Q: A methionine on a target loop sits among several of this nanobody's side chains. What surrounds it? The target is a DUF2187 domain-containing protein from Bacillales: MSVNEFFDWKINLDDELYAVIDEKARKMVVMGDFMELTAVLWLDRNDVLQLKPTWDCVISIDDATKQITIRSAASLNMKEEC

The starting nanobody is: DVQLVESGGGVVQPGGSLRLSCVASGYSVSGMVIGWYRQAPGKEREKVAHIYNAATTGYADSAKGRFTISRDESKNTVYLQMNSLRPEDTAAYYCRALDIASLTYYWGQGTLVTVSS

Predicted complex (target, then binder):
């Protein structure tokens, strides 16, 4: 797991995932499996975090601590829908 | 629109080296994730290496220790340095880019690499 700072949020990624941050667009692109798009996060105009996953990822959100955990579905024995 | 042009392919003996270039036009490489793929005849296309910046790179197991991906922003070019080439590295090599702003993928047309004695 790696921790990526995104404004007030902490984004925890599996070791095989990485993030590309475009601060001007207030966007984080989560990449996996080489250069495959895994998820996109952005802050909307009301500073609310938005998330659009792909079908092959597993996401856990903790609003109280402002943390998100993103894992590849292929790396888990147990699946949650994205 | 982004256009990607690969070059640097050729015929080389086992143990030799080649440097492939992927020149981008239309957009800066600094706003992209860029990677190299290869496909040998009759085989599925496979990942080789990718780069976003010097700290964000990755390699397929077949490339680790032999290939190096790098970027030169002043020439808007991504390189693949291939050392210790083997016959199984024979393939068409393709550059691929993901433009982060638009989330759009682009492919180059490919450059041929043949490793034979």
């Amino acid at each position: 797991m790696s921790v990526n700072e995104f404004f007030d949020w902490k984004i925890n990624l599996d070791d095989e995932l990485y993030a590309v941050i475009d601060e001007k667009a207030r966007k984080m692109v989560v990449m996996g499996d080489f250069m495959e798009l895994t998820a996109v996060l952005w802050l909307d105009r009301n500073d609310v975090l938005q998330l659009k996953p792909t079908w092959d990822c597993v996401i856990s959100i903790d609003d109280a601590t402002k943390q998100i955990t993103i894992r590849s579905a292929a790396s888990l024995n147990m699946k949650e829908e994205c | 629109d982004v256009q990607l042009v690969e070059s640097g392919g050729g015929v080389v003996q086992p143990g030799g080296s080649l440097r492939l270039s992927c020149v981008a036009s239309g957009y800066s490489v600094s706003g992209m994730v860029i990677g190299w793929y290869r496909q040998a005849p009759g085989k599925e296309r496979e990942k080789v290496a990718h780069i976003y910046n010097a700290a964000t790179t990755g390699y397929a197991d077949s490339a680790k220790g032999r290939f190096t991906i790098s970027r030169d922003e002043s020439k808007n070019t991504v390189y693949l340095q291939m050392n210790s080439l083997r016959p199984e590295d024979t393939a068409a090599y393709y550059c691929r880019a993901l433009d982060i702003a638009s989330l759009t993928y682009y492919w180059g047309q490919g450059t041929l690499v043949t490793v034979s004695s």

A: That is target M35, beside F34, with V20, V29, M31 and L37 offering hydrophobic surface on nearby strands. Binder V33, Y37 and R96 rest against M35, and CDR3 reaches over the strands. Numbering is sequential along each chain. All structures and outcomes here are computed predictions, untested by experiment.

Q: Would N53D with L98F make the binder better?

A: Probably, yes. In CDR3, L98 reaches only target M31, while F98 spans V29, M31 and L37; binder L103 shifts from target V29 to V40. The broad ring plausibly covers this hydrophobic patch better. Position 53 makes no lasting contact, though neither mutation is tried alone. Both enter the parent sequence, the best design so far.

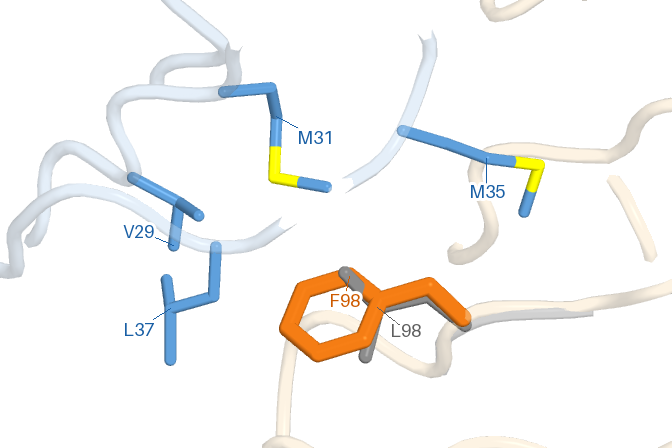
L98F is shown with target V29, M31, M35 and L37, with the old side chain gray, the new one orange and the target blue. Throughout, dashed lines are the polar contacts of just the one model drawn; the text follows the consensus of the predictions, so the two can differ.

Q: What happens to binding when the binder carries G35N and A101M?

A: It probably deteriorates sharply. N35 in CDR1 hydrogen-bonds to the backbone of target F34, and M101 adds contact with target D22, but binder K47 loses its salt bridge to target D33. Replacing glycine may displace the target loop. The parent sequence stays.

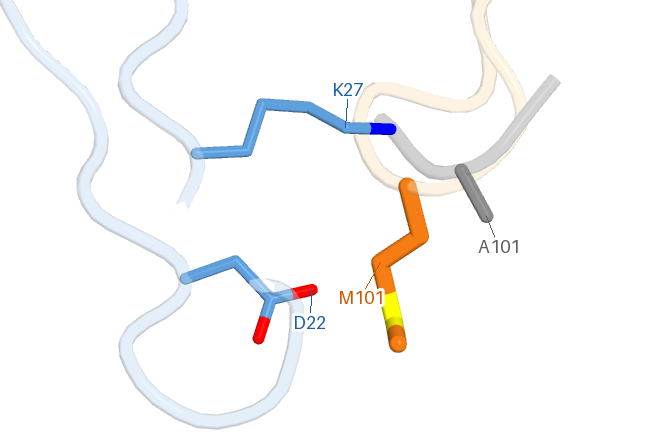
A101M is shown with target D22 and K27.

Q: After I34P, G58N and Y105R, does binding go down?

A: Yes, steeply in the prediction, with no reliable bound arrangement. Y105 in the parent's CDR3 hydrogen-bonds to the backbone of target M35 and L37. Arginine may not reproduce that geometry, and proline may distort the binder's strand.

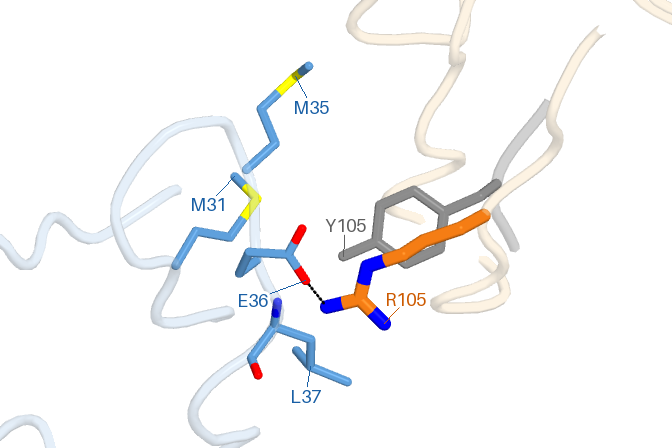
Y105R is shown with target M31, M35, E36 and L37.

Q: Does the design with A55T, G58E and I100V hold the target more tightly?

A: Seemingly not; its predicted grip loosens greatly. V100 still meets target V20 and V29 but lacks the backbone hydrogen bond to K27. In CDR2, neither new residue engages, and H50 and Y52 lose target Y18 and V20 respectively. E58 might be repelled by target D33.

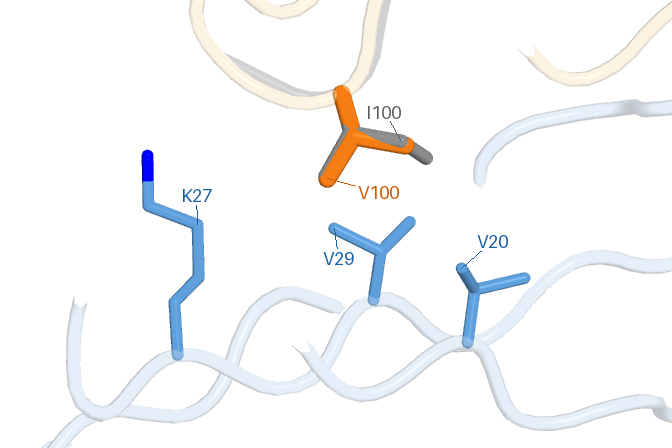
I100V is shown with target V20, K27 and V29.

Q: Would I34K, H50L and Y52N be a gain or a loss?

A: A large predicted loss, leaving the binder's placement uncertain. CDR2 gives up two rings that lie against target Y18, F34 and V20, while K34 puts a charge where the nanobody's core probably needs a hydrophobic residue.

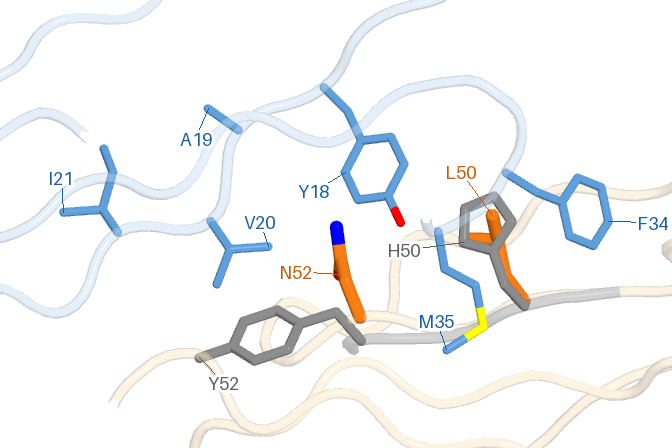
H50L and Y52N are overlaid on the parent's pose beside target Y18, V20 and F34.

Q: Would G35A, L103A and Y105R improve the binder?

A: Probably not; it looks far worse, and no dependable complex emerges. The mutations shorten the leucine touching target V40, replace the tyrosine bonded to the target backbone, and add a methyl beside target M35. Any could contribute.

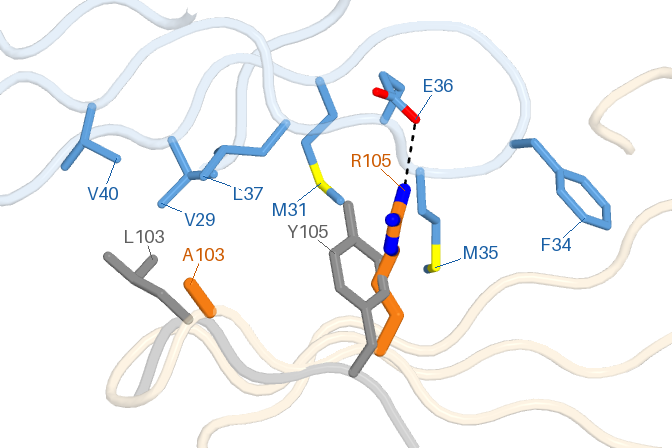
Y105R and L103A are shown with target M35, L37 and V40.

Q: What happens with I34M, Y52T and G58R?

A: Binding probably deteriorates badly. R58 gains a salt bridge to target D33 and a hydrogen bond to the E16 backbone. However, position 52 trades target V20 for Y18, and binder F98 loses target L37. Exposed polar contacts may not repay lost hydrophobic packing.

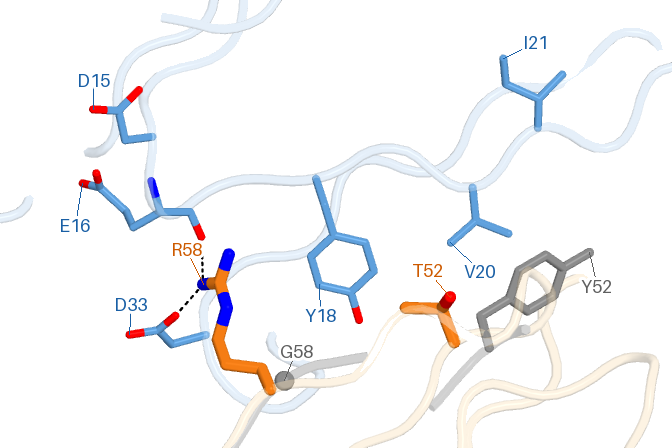
G58R and Y52T are shown with target E16, Y18, V20 and D33.

Q: Does binding drop after V29I, Y52T and T104P in the binder?

A: Yes, it is predicted to drop a long way, with no trustworthy placement. Binder positions 29 and 104 have no regular target partner in the parent. Proline could bend CDR3 beside Y105, and threonine removes the ring touching target V20.

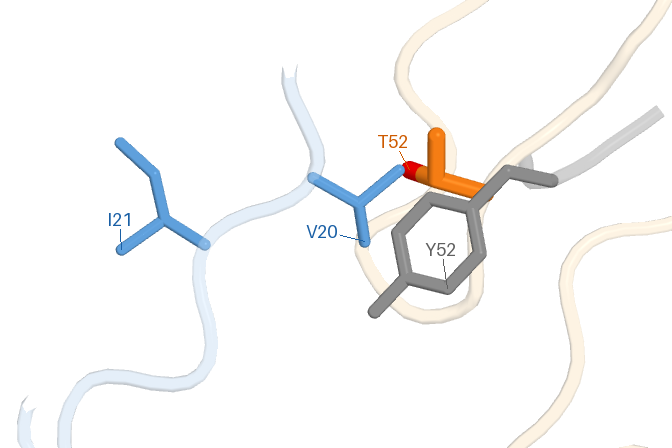
Y52T is shown with target V20 and I21.

Q: Does the design with A54K, I100V and L103V grip more tightly?

A: Seemingly yes, as modelled. V100 loses its backbone hydrogen bond but touches target D22 and K27 as well as V20 and V29. V103 adds target K27 to V40, while K54 makes no lasting contact. Binder V33 and Y52 also gain contacts, so shorter side chains may let the surfaces settle closer. I100V also appears in an earlier losing design, so context seems to matter. All three join the parent sequence.

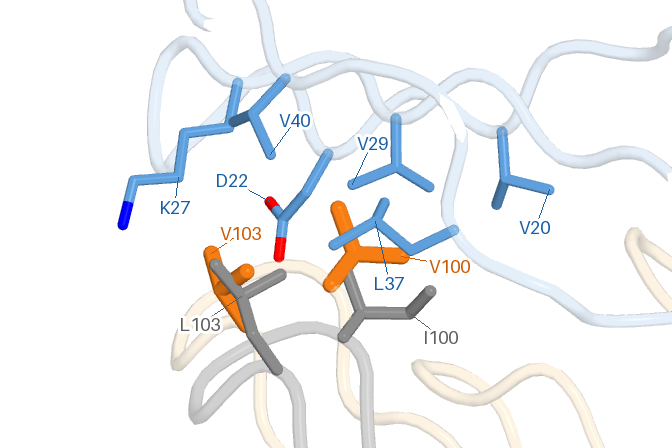
I100V and L103V are shown with target V20, D22, K27, V29 and V40.

Q: Would I34W with Y105H be a gain or a loss?

A: A large loss is expected. H105 only grazes target M35 and makes neither of tyrosine's hydrogen bonds to the backbone, perhaps because it is too short. W34 adds no contact and may crowd the binder's core. Binder H50 also leaves target F34.

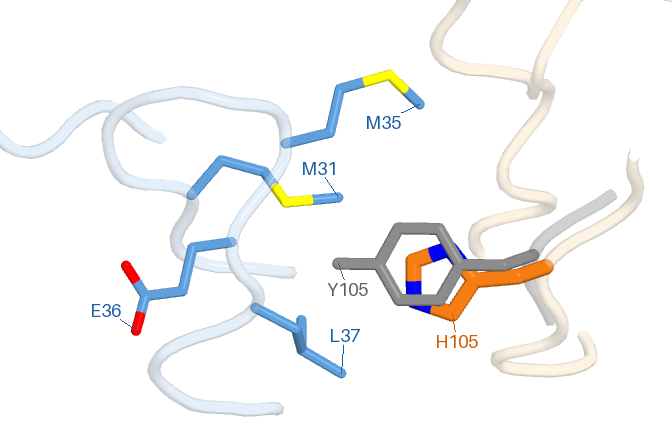
Y105H is shown with target M31, M35, E36 and L37.

Q: Would H50Y, D53L and F98W make a better binder?

A: Probably not; it looks much worse, with no convincing docking. In the parent, H50 meets target F34, and F98 meets target V29, M31 and L37. Larger rings may overfill those spaces.

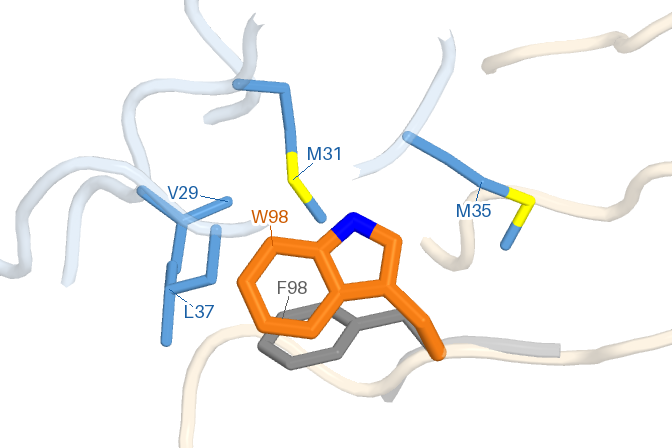
F98W is overlaid on the parent's pose beside target V29, M31, M35 and L37.

Q: How does binding respond to V33I and F98I?

A: It probably deteriorates. I33 in CDR1 adds target M31 to V20 and M35, but I98 abandons target V29, M31 and L37 for M35 alone. Isoleucine seems unable to cover the strands as the flat ring does.

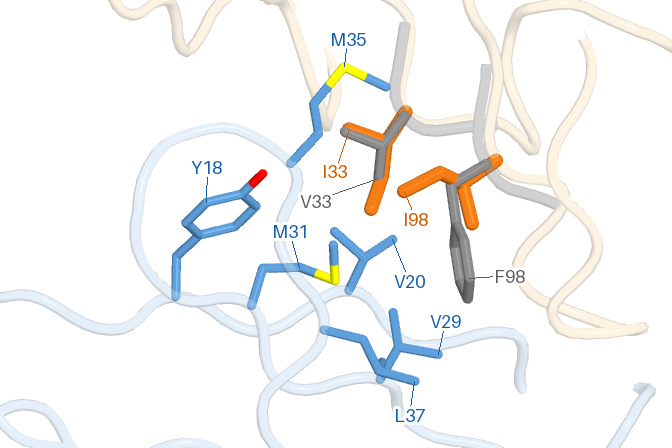
V33I and F98I are shown with target V20, V29, M31, M35 and L37.

Q: After V33F and Y52V, does binding go down?

A: Yes, heavily in the prediction. F33 gains target M31, but V52 loses target V20. Binder R96 and F98 lose target M35 and L37 respectively, and binder K47 switches its salt bridge from target D33 to E36. Bulk at binder position 33 may push its neighbours out of place.

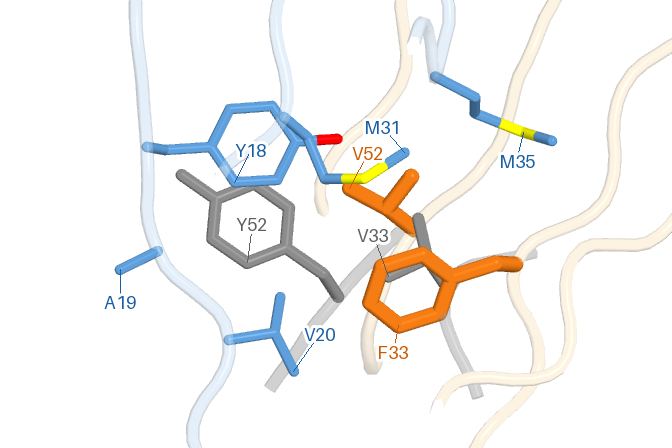
V33F and Y52V are shown with target Y18, V20, M31 and M35.

Q: Does the design with R96G and A97N hold on more tightly?

A: Seemingly not; its modelled grip loosens. At the base of CDR3, R96 lies along target M35 and pairs its charge with E36. Glycine can do neither, and N97, like the alanine before it, only brushes target M35.

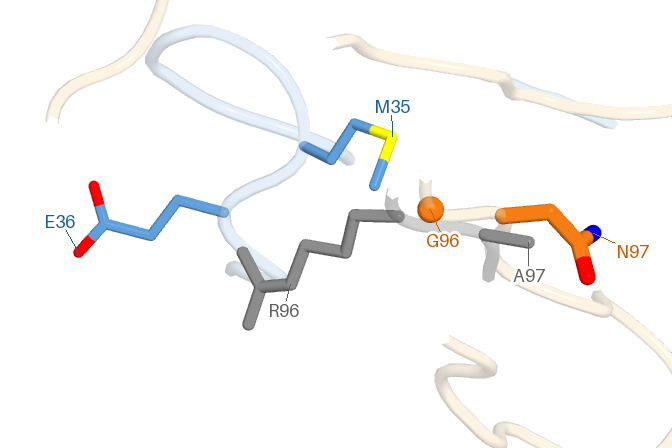
R96G and A97N are shown with target M35 and E36.

Q: Would Y52I with F98Y be a gain or a loss?

A: A large computed loss, with the bound arrangement unresolved. I52 removes the ring spanning target Y18 and V20. Y98 adds a hydroxyl that may be costly to bury against target V29, M31 and L37.

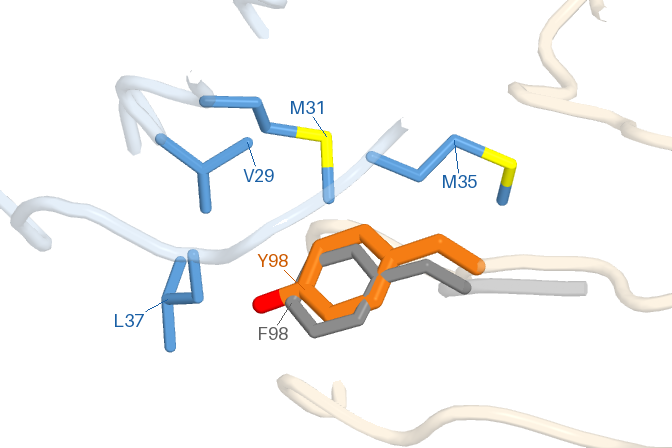
F98Y is shown with target V29, M31, M35 and L37.

Q: Would M32A and Y52R make the binder better?

A: Probably, yes. R52 keeps target Y18 but loses V20, and binder H50 gains a hydrogen bond to the backbone of target F34. Position 32 in CDR1 has no consistent contact either way. Arginine can stack favorably on an aromatic ring, though the contacts do not settle which mutation helps. Both enter the parent sequence.

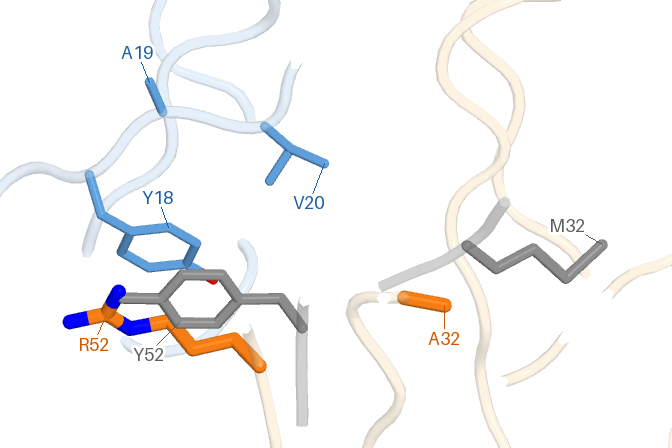
Y52R and M32A are shown with target Y18, A19 and V20.

Q: What happens when the binder carries R52K, R96S and F98Y?

A: Binding probably deteriorates severely. K52 and Y98 keep their predecessors' partners, but S96 loses the salt bridge to target E36 and most contact with M35. Binder H50 also loses its hydrogen bond. Those losses, and possibly a buried hydroxyl on Y98, could explain the decline.

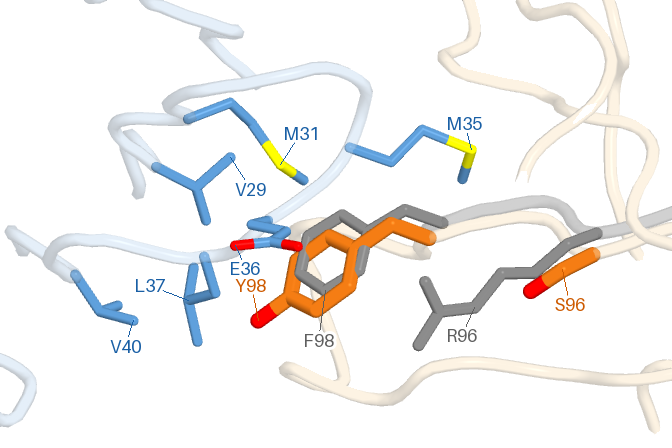
F98Y and R96S are shown with target V29, M31, M35, E36 and L37.

Q: Does binding fall after G35R and Y59L?

A: Yes, a steep fall is predicted, with no credible placement. In the parent, G35 and Y59 only skim target M35 and F34 respectively. Glycine may leave room for that loop which arginine would fill.

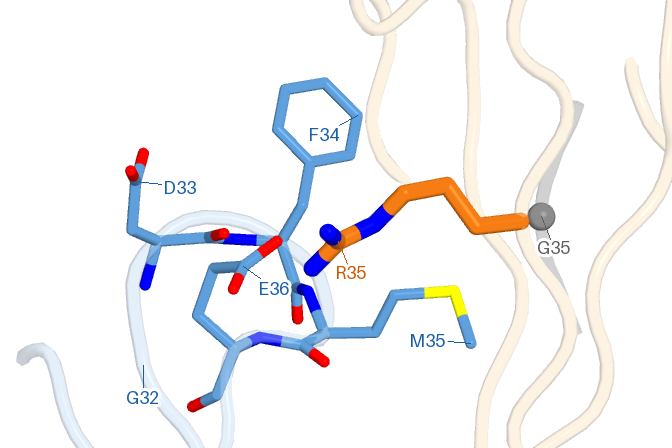
G35R is overlaid on the parent's pose beside target D33, F34, M35 and E36.

Q: Which design comes out best?

A: The one carrying M32A, Y52R, N53D, A54K, L98F, I100V and L103V. It is predicted to bind far better than the start, with a confidently modelled interface: DVQLVESGGGVVQPGGSLRLSCVASGYSVSGAVIGWYRQAPGKEREKVAHIRDKATTGYADSAKGRFTISRDESKNTVYLQMNSLRPEDTAAYYCRAFDVASVTYYWGQGTLVTVSS

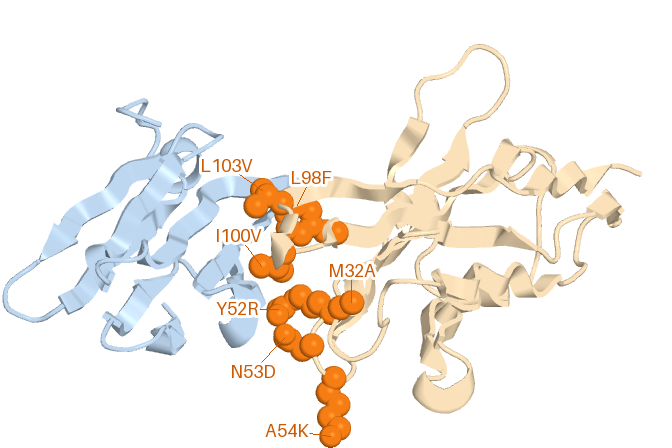
The final complex shows the target in pale blue, the binder in pale orange and the changed side chains as orange spheres.

Q: What does this target want from a binder?

A: The predictions favor closely fitted hydrophobic cover on its strands: phenylalanine at binder 98 over target V29, M31 and L37, with compact valines at 100 and 103, and a backbone hydrogen bond from binder A101 to target K27.

Around target F34 and M35, they favor packing from binder V33 and Y37, and hydrogen bonds from binder H50 and Y105 to the target backbone. Long, positive side chains complete the site: binder K47 and R96 pair with target D33 and E36, and binder R52 lies against target Y18.

They disfavor designs that replace binder G35, I34, R96 or Y105, or exchange F98 for isoleucine, tyrosine or tryptophan. These mutations all come in combinations, so each warning is an inference. Extra contacts alone are a poor guide, since several designs gain them while losing others and are predicted to bind less well.